# Mutations in a minibinder against a polyketide cyclase family protein

The target was a polyketide cyclase/dehydrase/lipid transport protein from Actinomycetes.

Target sequence: MTVPSIDLRDESFIVARPQDLAMYFARADVRRTWWPDLRLAVSEHRGDEGVRWIVGGALTGTAEIWLQAWRDGVVVHWFLRAEPPPGTGTRRTRRLARRYALGYKARIHRLKDEAERGRPPGTPPCHARSPVA

Starting binder sequence: SNFEAFMKIIPEINAIINYFEDNGFGDHAIKKAIKKLGKKDPDLAELFKQFAFGEEIDQKKQKKLAGEKGKEWKKILKEVFKEVAAEEKKRVAQ

Backbone model:
Amino acid sequence: MTVPSIDLRDESFIVARPQDLAMYFARADVRRTWWPDLRLAVSEHRGDEGVRWIVGGALTGTAEIWLQAWRDGVVVHWFLRAEPPPGTGTRRTRRLARRYALGYKARIHRLKDEAERGRPPGTPPCHARSPVA
Amino acid sequence: SNFEAFMKIIPEINAIINYFEDNGFGDHAIKKAIKKLGKKDPDLAELFKQFAFGEEIDQKKQKKLAGEKGKEWKKILKEVFKEVAAEEKKRVAQ
């Protein structure tokens, strides 16, 4: 077994229910938005634990979202194990890997912000006014 | 192993789909390839279709079949690719 040329992982904590995140990542339009250059075919539905894909398009390989319930939220594990097109050099491969890693980081940070938006504090609001920006 | 055979077939399928898309043949060529593949090996045609359109793949079944028929599948893919590519180049040129 060979190590894939692109071998990425990420872990992000999101205060959310595992089933809500599972439904989110199961949507085809989400996959097209997050990975527009990849063709993702579901290879395994894992219910509230996530989803596995066979990857095509700009890369070939496998990808996965694993949702690990933890405390009041979910540790979202992402894996991308893939090869670039034949003939792609090491420097180009490294740039591709960075692009996918940074793209994922931006997307998962946005998802975290949206999922945690509107969670009220456990105390009554103080009537302090927001400062003018 | 069945996983290794499967992962050798996927790049072949991907390269064919990418060629059709890069040359502007689009879904017309993909659908033609599916029909021609179906005449030779319905299971391969199913894998090709599922992969092309992002459908769910029965990975256990497809890994097993790739392990048993992988060399034959590569031959069939090459034959169908050449035939569809030639027909599509002619169609688009007119």

Nothing here was measured; all structures and effects on binding are predictions.

## Design 1: G54A

The binder received G54A, and the predicted outcome for binding was essentially no change. Gly54, in a binder loop, lay at the edge of contact with target Arg31, Leu40 and Ala41, and alanine only brushed the latter two. Binder Phe6 lost its packing against target Ile54, as did binder Phe51 against target Arg39. The added methyl group apparently found little to engage, and the starting design remained the parent.

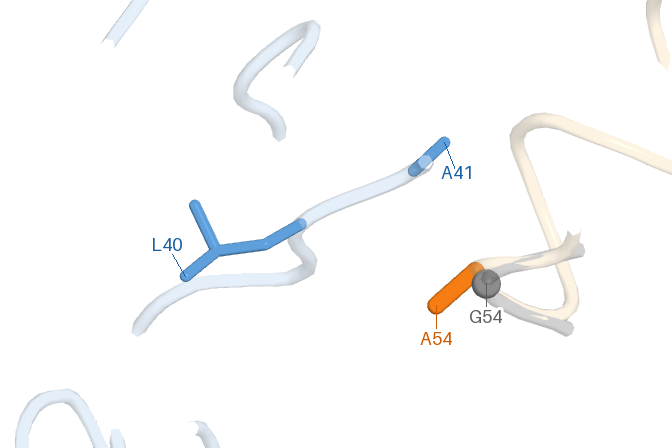
G54A beside target Leu40 and Ala41, with the old side chain in gray, the new one in orange and target residues in blue. The close-ups each come from a single predicted structure, whose polar contacts are dashed; the text follows the consensus of the predictions, so the two can differ.

## Design 2: K8R

Once K8R was made, the modelled interaction stayed about as strong as in the parent. Neither lysine nor arginine at this position in binder helix 1 kept a steady contact with the target. Exchanging one positive side chain for another away from the interface probably mattered little, and the mutation was not kept.

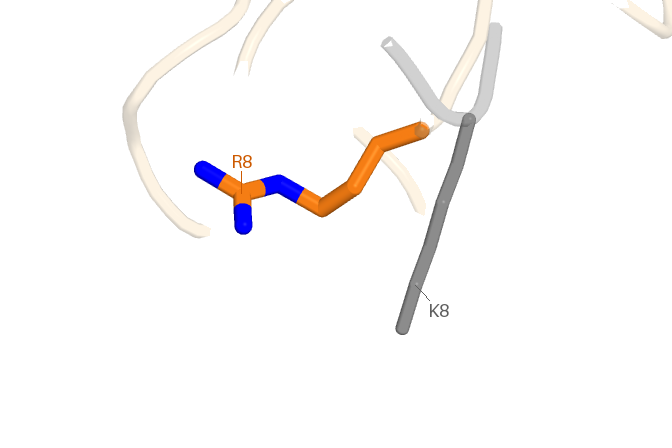
K8R on the binder, with no target residue close enough to be drawn.

## Design 3: I57L

For I57L, binding was expected to fall. In the binder loop, Ile57 rested against target Ala41 and shared a backbone hydrogen bond with target Val42. Leucine preserved both and also reached target Ile54, so the contacts alone did not explain the decline. One possibility is that isoleucine, which branches next to the backbone, better supports the extended shape needed to pair with a target strand. Ile57 stayed.

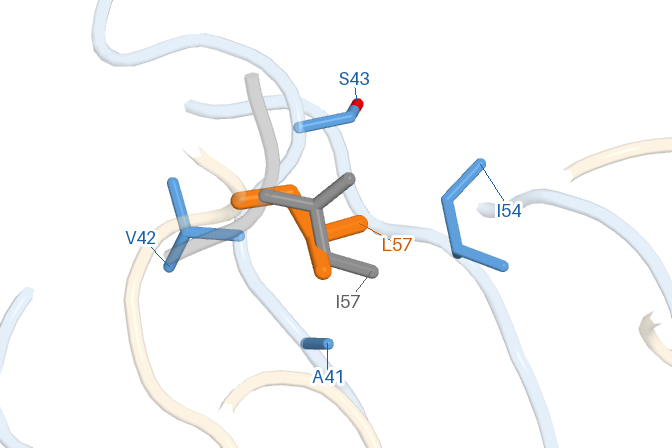
I57L among target Ala41, Val42, Ser43 and Ile54.

## Design 4: G54A+G70L

G54A+G70L was introduced, and the outcome was a large improvement in predicted binding. Binder Ala54 grazed target Arg39, Leu40 and Ala41, where glycine had grazed Arg31, Leu40 and Ala41. Position 70, in binder helix 4, had no lasting target contact before or after. Elsewhere, binder Met7 gained packing against target Thr62, while binder Phe51 lost it against target Arg39.

These small shifts did not account for so large a gain. Since G54A alone had been neutral, the comparison pointed to Leu70, acting either by itself or with Ala54. Leucine favors a helix much more than glycine does, so it may have steadied the binder's fold. This design became the parent.

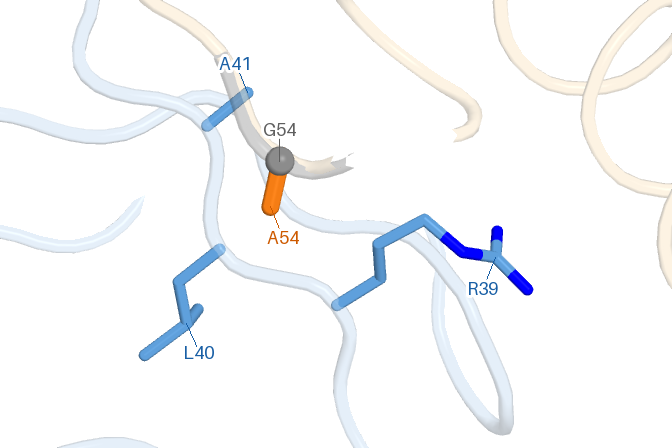
The G54A site of G54A+G70L, with target Arg39, Leu40 and Ala41.

## Design 5: F6M

With F6M in place, the computed interaction was preserved at about the parent's level. Phe6 in binder helix 1 had leaned on target Ile54, whereas methionine made only glancing contact there. Close packing by an aromatic ring therefore seemed dispensable at this position. The parent kept Phe6.

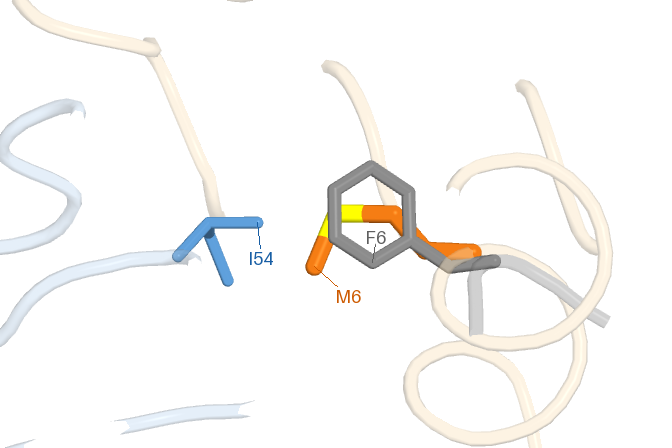
F6M next to target Ile54.

## Design 6: F51T+E56I

For F51T+E56I, the model expected binding to fall sharply. In the parent, Phe51 of helix 3 covered target Ile54, Val55 and Gly56, while loop residue Glu56 lay against target Val42 and hydrogen-bonded to target His45. The mutant could not be placed reliably on the target, leaving no new contacts to interpret.

Threonine is probably too small to cover the same stretch of strand, and an isoleucine side chain cannot form a hydrogen bond. Either loss could have contributed, and both mutations were dropped.

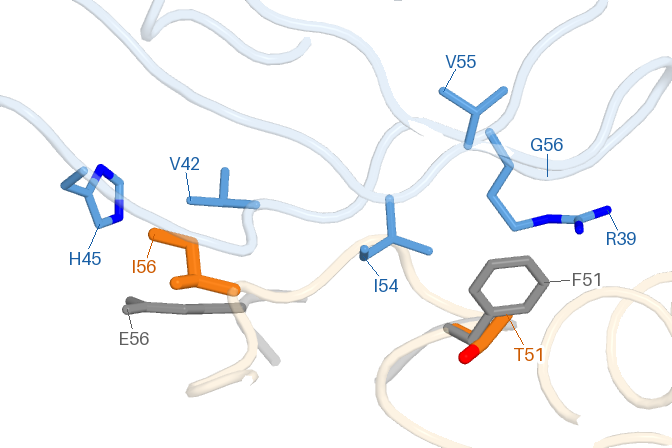
F51T+E56I laid onto the parent's pose, with target Arg39, Val42, His45, Ile54, Val55 and Gly56.

## Design 7: N14Q+E55M

The binder was given N14Q+E55M, and the result was a steep decline in predicted binding. Asn14 in binder helix 1 had hydrogen-bonded to target Arg39 and the backbone of target Gly57, while nestling against target Gly56 and Thr60. Binder Glu55, in the loop, had only skimmed target Ala41 and Val42.

No dependable arrangement of the mutant complex emerged. Glutamine's extra carbon may have pushed the amide past its partners, although the effect could not be separated from that of Met55. Neither mutation was retained.

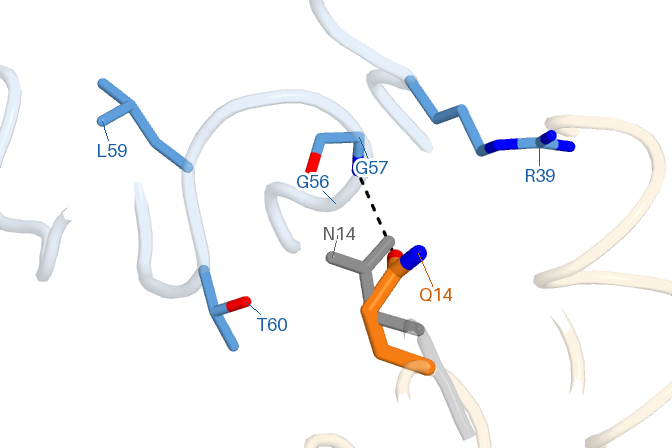
The N14Q site of N14Q+E55M, with target Arg39, Gly56, Gly57, Leu59 and Thr60.

## Design 8: Q59L

Once Q59L was made, the predicted interaction with the target was strengthened. Gln59 in binder helix 4 had sat against target Ser43, and leucine did the same. Nearby, binder Glu55 gained a backbone-to-backbone hydrogen bond with target Val42, while in helix 1, binder Pro11 lost its packing against target Thr60.

The glutamine made no hydrogen bond to the target in this parent, so a nonpolar side chain may have supplied similar packing at a lower cost of shedding water. Q59L was carried forward with G54A+G70L as the new parent.

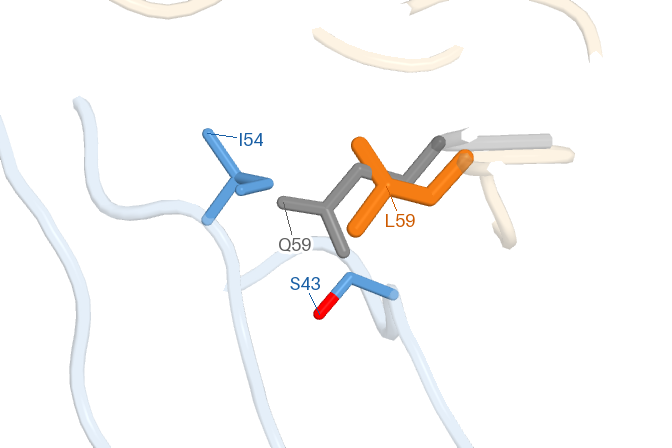
Q59L with target Ser43 and Ile54.

## Design 9: N14D

For N14D, binding was expected to drop far below that of the parent. Binder Asn14 had made hydrogen bonds to target Arg39 and the Gly57 backbone, but with aspartate the binder's position on the target became uncertain. Aspartate is nearly the same size and might seem a good partner for arginine. However, its side chain cannot donate a hydrogen bond, and its charge is costly to bury, which plausibly made it a poor fit against target Gly56 and Thr60. Asn14 was kept.

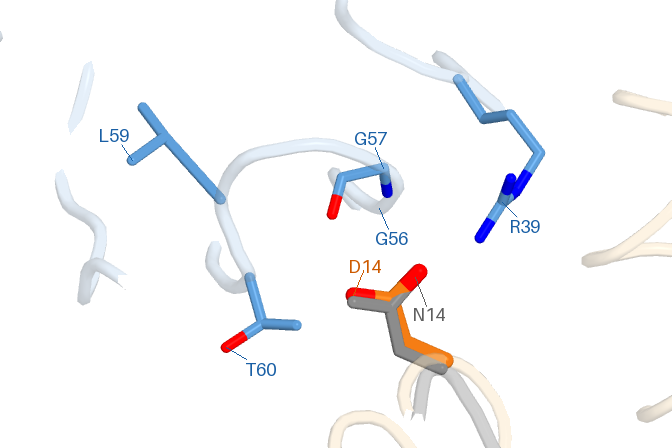
N14D laid onto the parent's pose, with target Arg39, Gly56, Gly57, Leu59 and Thr60.

## Design 10: A54D

A54D was made in the binder loop, and the computed outcome for binding was a large decline. Alanine had lightly touched target Arg31, Arg39, Leu40 and Ala41, whereas aspartate pressed against Arg39. That arginine gained a hydrogen bond to the backbone of binder Ala52 and lost those to binder Asn14 and Asn18. The backbone bond between binder Glu55 and target Val42 also disappeared.

The short acidic side chain may have drawn target Arg39 away from its partners on binder helix 1. The parent was unchanged.

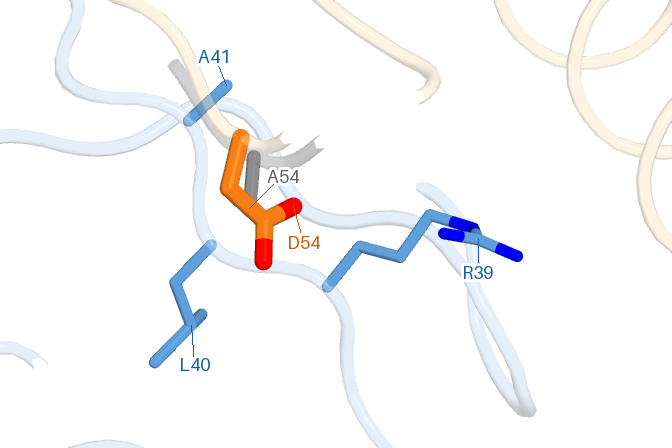
A54D beside target Arg39, Leu40 and Ala41.

## Design 11: I57N

After I57N, the modelled interaction was severely undermined. Binder Ile57 had contacted target Ala41 and Ile54 and paired with the backbone of target Val42. Asparagine came only into faint contact with target Val42 and His45, and its binder neighbors Glu55 and Glu56 lost their hold on Val42 too.

Binder Asn14 traded packing for a hydrogen bond at target Thr60, and binder Pro11 and Phe51 gained contacts with target Thr60 and Ala41, respectively, without making up the loss. A nonpolar side chain at position 57 seemed necessary to seat the loop along the target strand. The mutation was discarded.

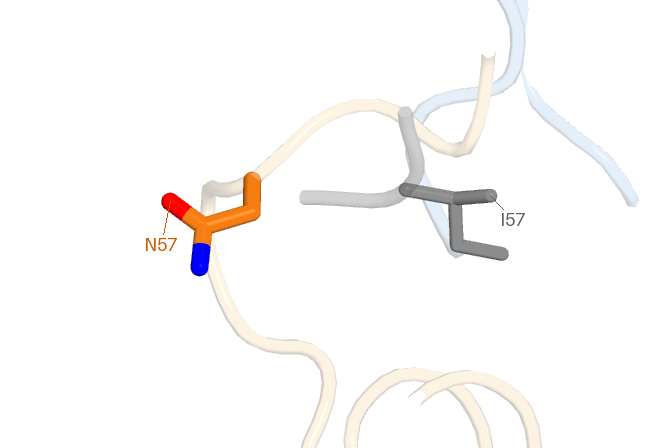
I57N with the parent binder laid onto the new pose and no target residue near enough to be drawn.

## Design 12: I10Y

For I10Y, the model expected a steep fall in binding. Ile10 in binder helix 1 had fitted against target Ile54 and Thr60. Tyrosine kept those contacts and added hydrogen bonds to the backbones of target Val55 and Gly61, and binder Leu59 reached target Ile54. However, binder Met7 came away from target Gly61 and Thr62, and binder Ile57 from target Ile54.

The bulky ring probably disturbed the surrounding fit by more than its hydrogen bonds could repay. Ile10 remained in the parent.

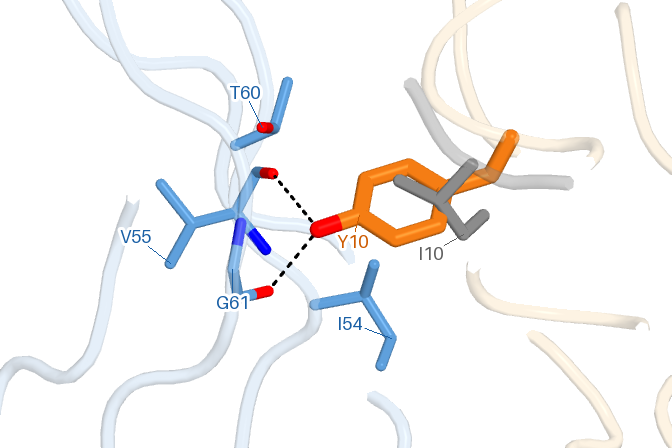
I10Y among target Ile54, Val55, Thr60 and Gly61.

## Design 13: A54E

The binder received A54E, with no appreciable change in predicted binding. Where alanine had made only marginal contacts, glutamate lay against target Arg39 and Leu40 and hydrogen-bonded to the Leu40 backbone. The bonds from binder Asn18 to target Arg39 and from binder Glu55 to target Val42 were lost, as with aspartate.

This time, though, binder Asn14 kept its bond to target Arg39. Negative charge alone was thus unlikely to explain the A54D result, and glutamate's longer reach may have let it settle with less disruption. Ala54 stayed.

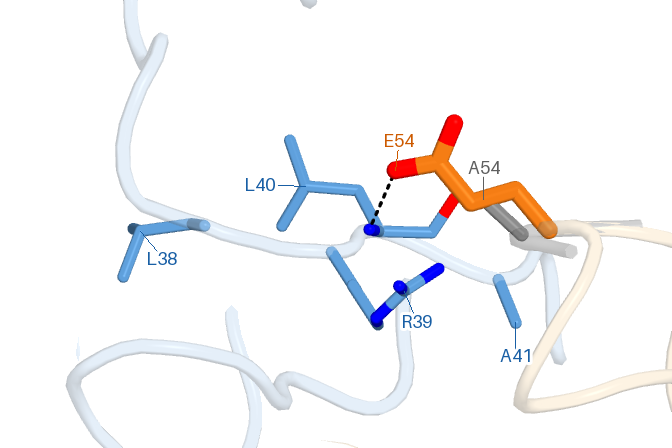
A54E with target Leu38, Arg39, Leu40 and Ala41.

## Design 14: E4F

Once E4F was made, the predicted interaction remained much as in the parent. Glu4 in binder helix 1 had no regular partner on the target, while phenylalanine reached target Met1. The hydrogen bonds from binder Asn18 to target Arg39 and from binder Glu55 to target Val42 again dropped out. Contact with a chain end, which is often mobile, may have been worth little or merely offset those losses. E4F was not adopted.

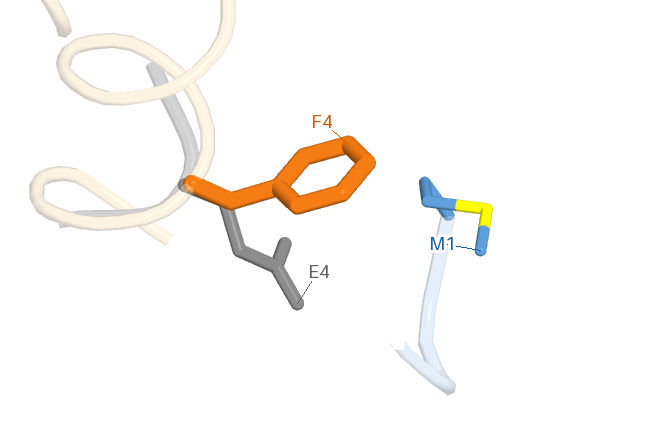
E4F next to target Met1.

## Design 15: I10G

For I10G, binding was predicted to fall. Without the isoleucine side chain, binder position 10 lost target Ile54 and scarcely reached target Thr60. Packing also disappeared between binder Met7 and target Gly61 and Thr62, and between binder Asn14 and target Thr60. New contacts from binder Phe3 to target Pro4, Gly61 and Arg81 did not compensate.

Glycine likely left a gap and may have loosened helix 1. Together with I10Y, this suggested a site suited to a medium-sized nonpolar residue, and Ile10 was retained.

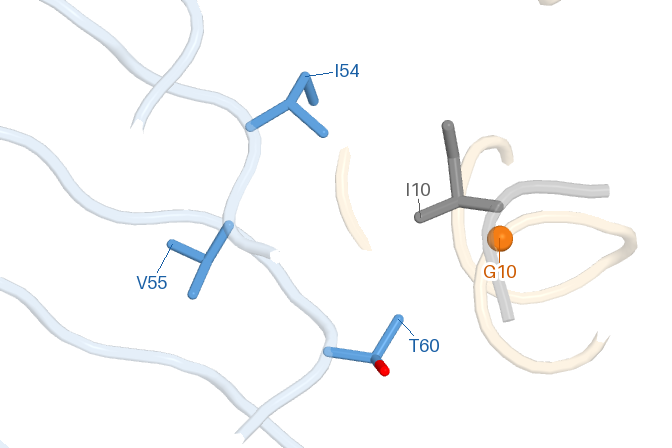
I10G with target Ile54, Val55 and Thr60.

## Design 16: E4T+E21D

E4T+E21D was introduced into binder helix 1, and computed binding showed essentially no change. Binder Thr4, like Glu4, made no persistent target contact. Binder Glu21 had formed a salt bridge with target Arg39, which the shorter aspartate did not maintain, and binder Asn18 also lost its hydrogen bond to that arginine. The salt bridge appeared to contribute little, unless Thr4 masked its loss. Neither mutation was carried forward.

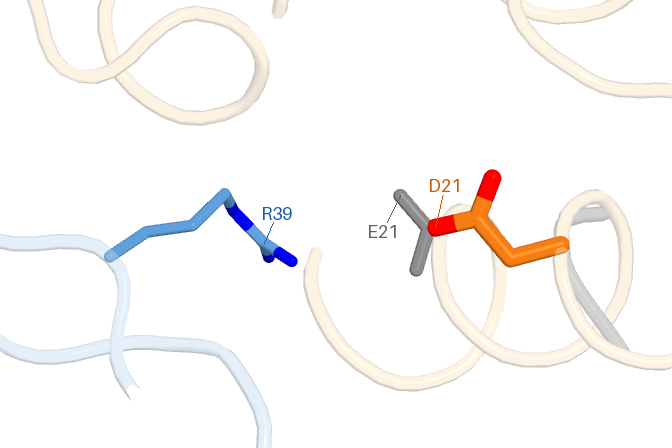
The E21D site of E4T+E21D, with target Arg39.

## Design 17: A52T

With A52T made, the modelled interaction held at roughly the parent's strength. Both alanine and threonine at this position in binder helix 3 merely brushed target Arg39. The added hydroxyl found no hydrogen-bond partner on the target, consistent with the neutral result, and the parent stood.

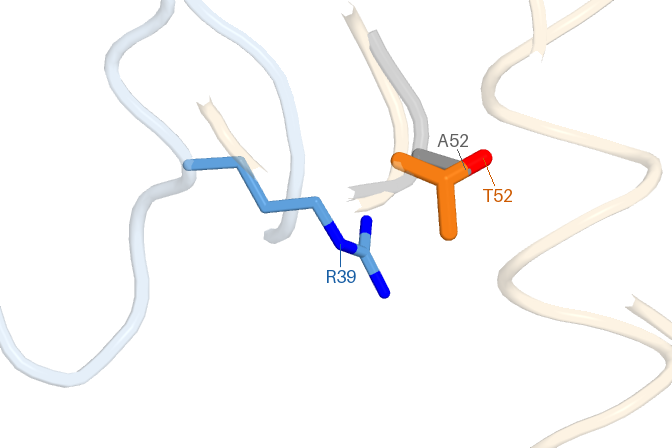
A52T beside target Arg39.

## G54A+Q59L+G70L

The best design overall was design 8, carrying G54A+Q59L+G70L. Its predicted binding was far better than that of the starting binder, and its interface was modelled with confidence.

Final binder sequence: SNFEAFMKIIPEINAIINYFEDNGFGDHAIKKAIKKLGKKDPDLAELFKQFAFAEEIDLKKQKKLAGEKLKEWKKILKEVFKEVAAEEKKRVAQ

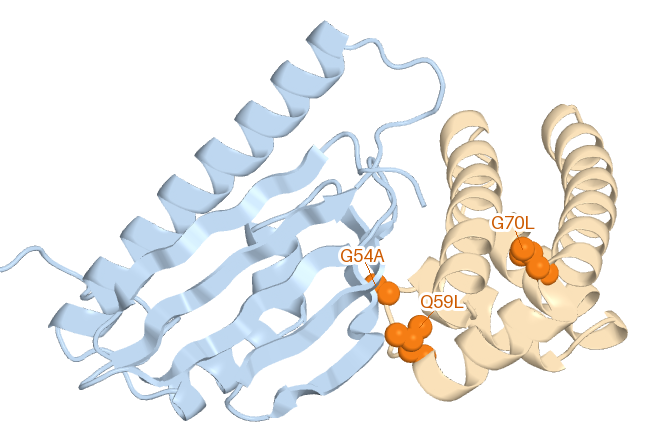
The whole final complex, with the target in pale blue, the binder in pale orange and the side chains of G54A+Q59L+G70L as orange spheres.

## What the predictions favor

The predictions favored nonpolar cover over the target surface around Ala41, Ile54 and Thr60. Isoleucine was preferred at binder position 10 over both tyrosine and glycine. It was also preferred over leucine and especially asparagine at binder position 57, where the loop paired with the backbone of target Val42. Binder Phe51 and Glu56 appeared worth preserving, though they were only changed together. Leucine was favored over glutamine at binder position 59, against target Ser43, and over glycine at position 70, away from the interface and tested only alongside Ala54.

The main polar anchor appeared to be binder Asn14, a short, neutral amide bonded to target Arg39 and the Gly57 backbone. The links from binder Asn18 and Glu21 to the same arginine seemed more expendable, and binder positions 4, 6, 8 and 52 tolerated the substitutions tried. Binder position 54 accepted alanine or glutamate. The predictions argued against aspartate at binder positions 14 and 54, a polar residue at 57, and bulk at 10 that adds hydrogen bonds at the expense of neighboring packing.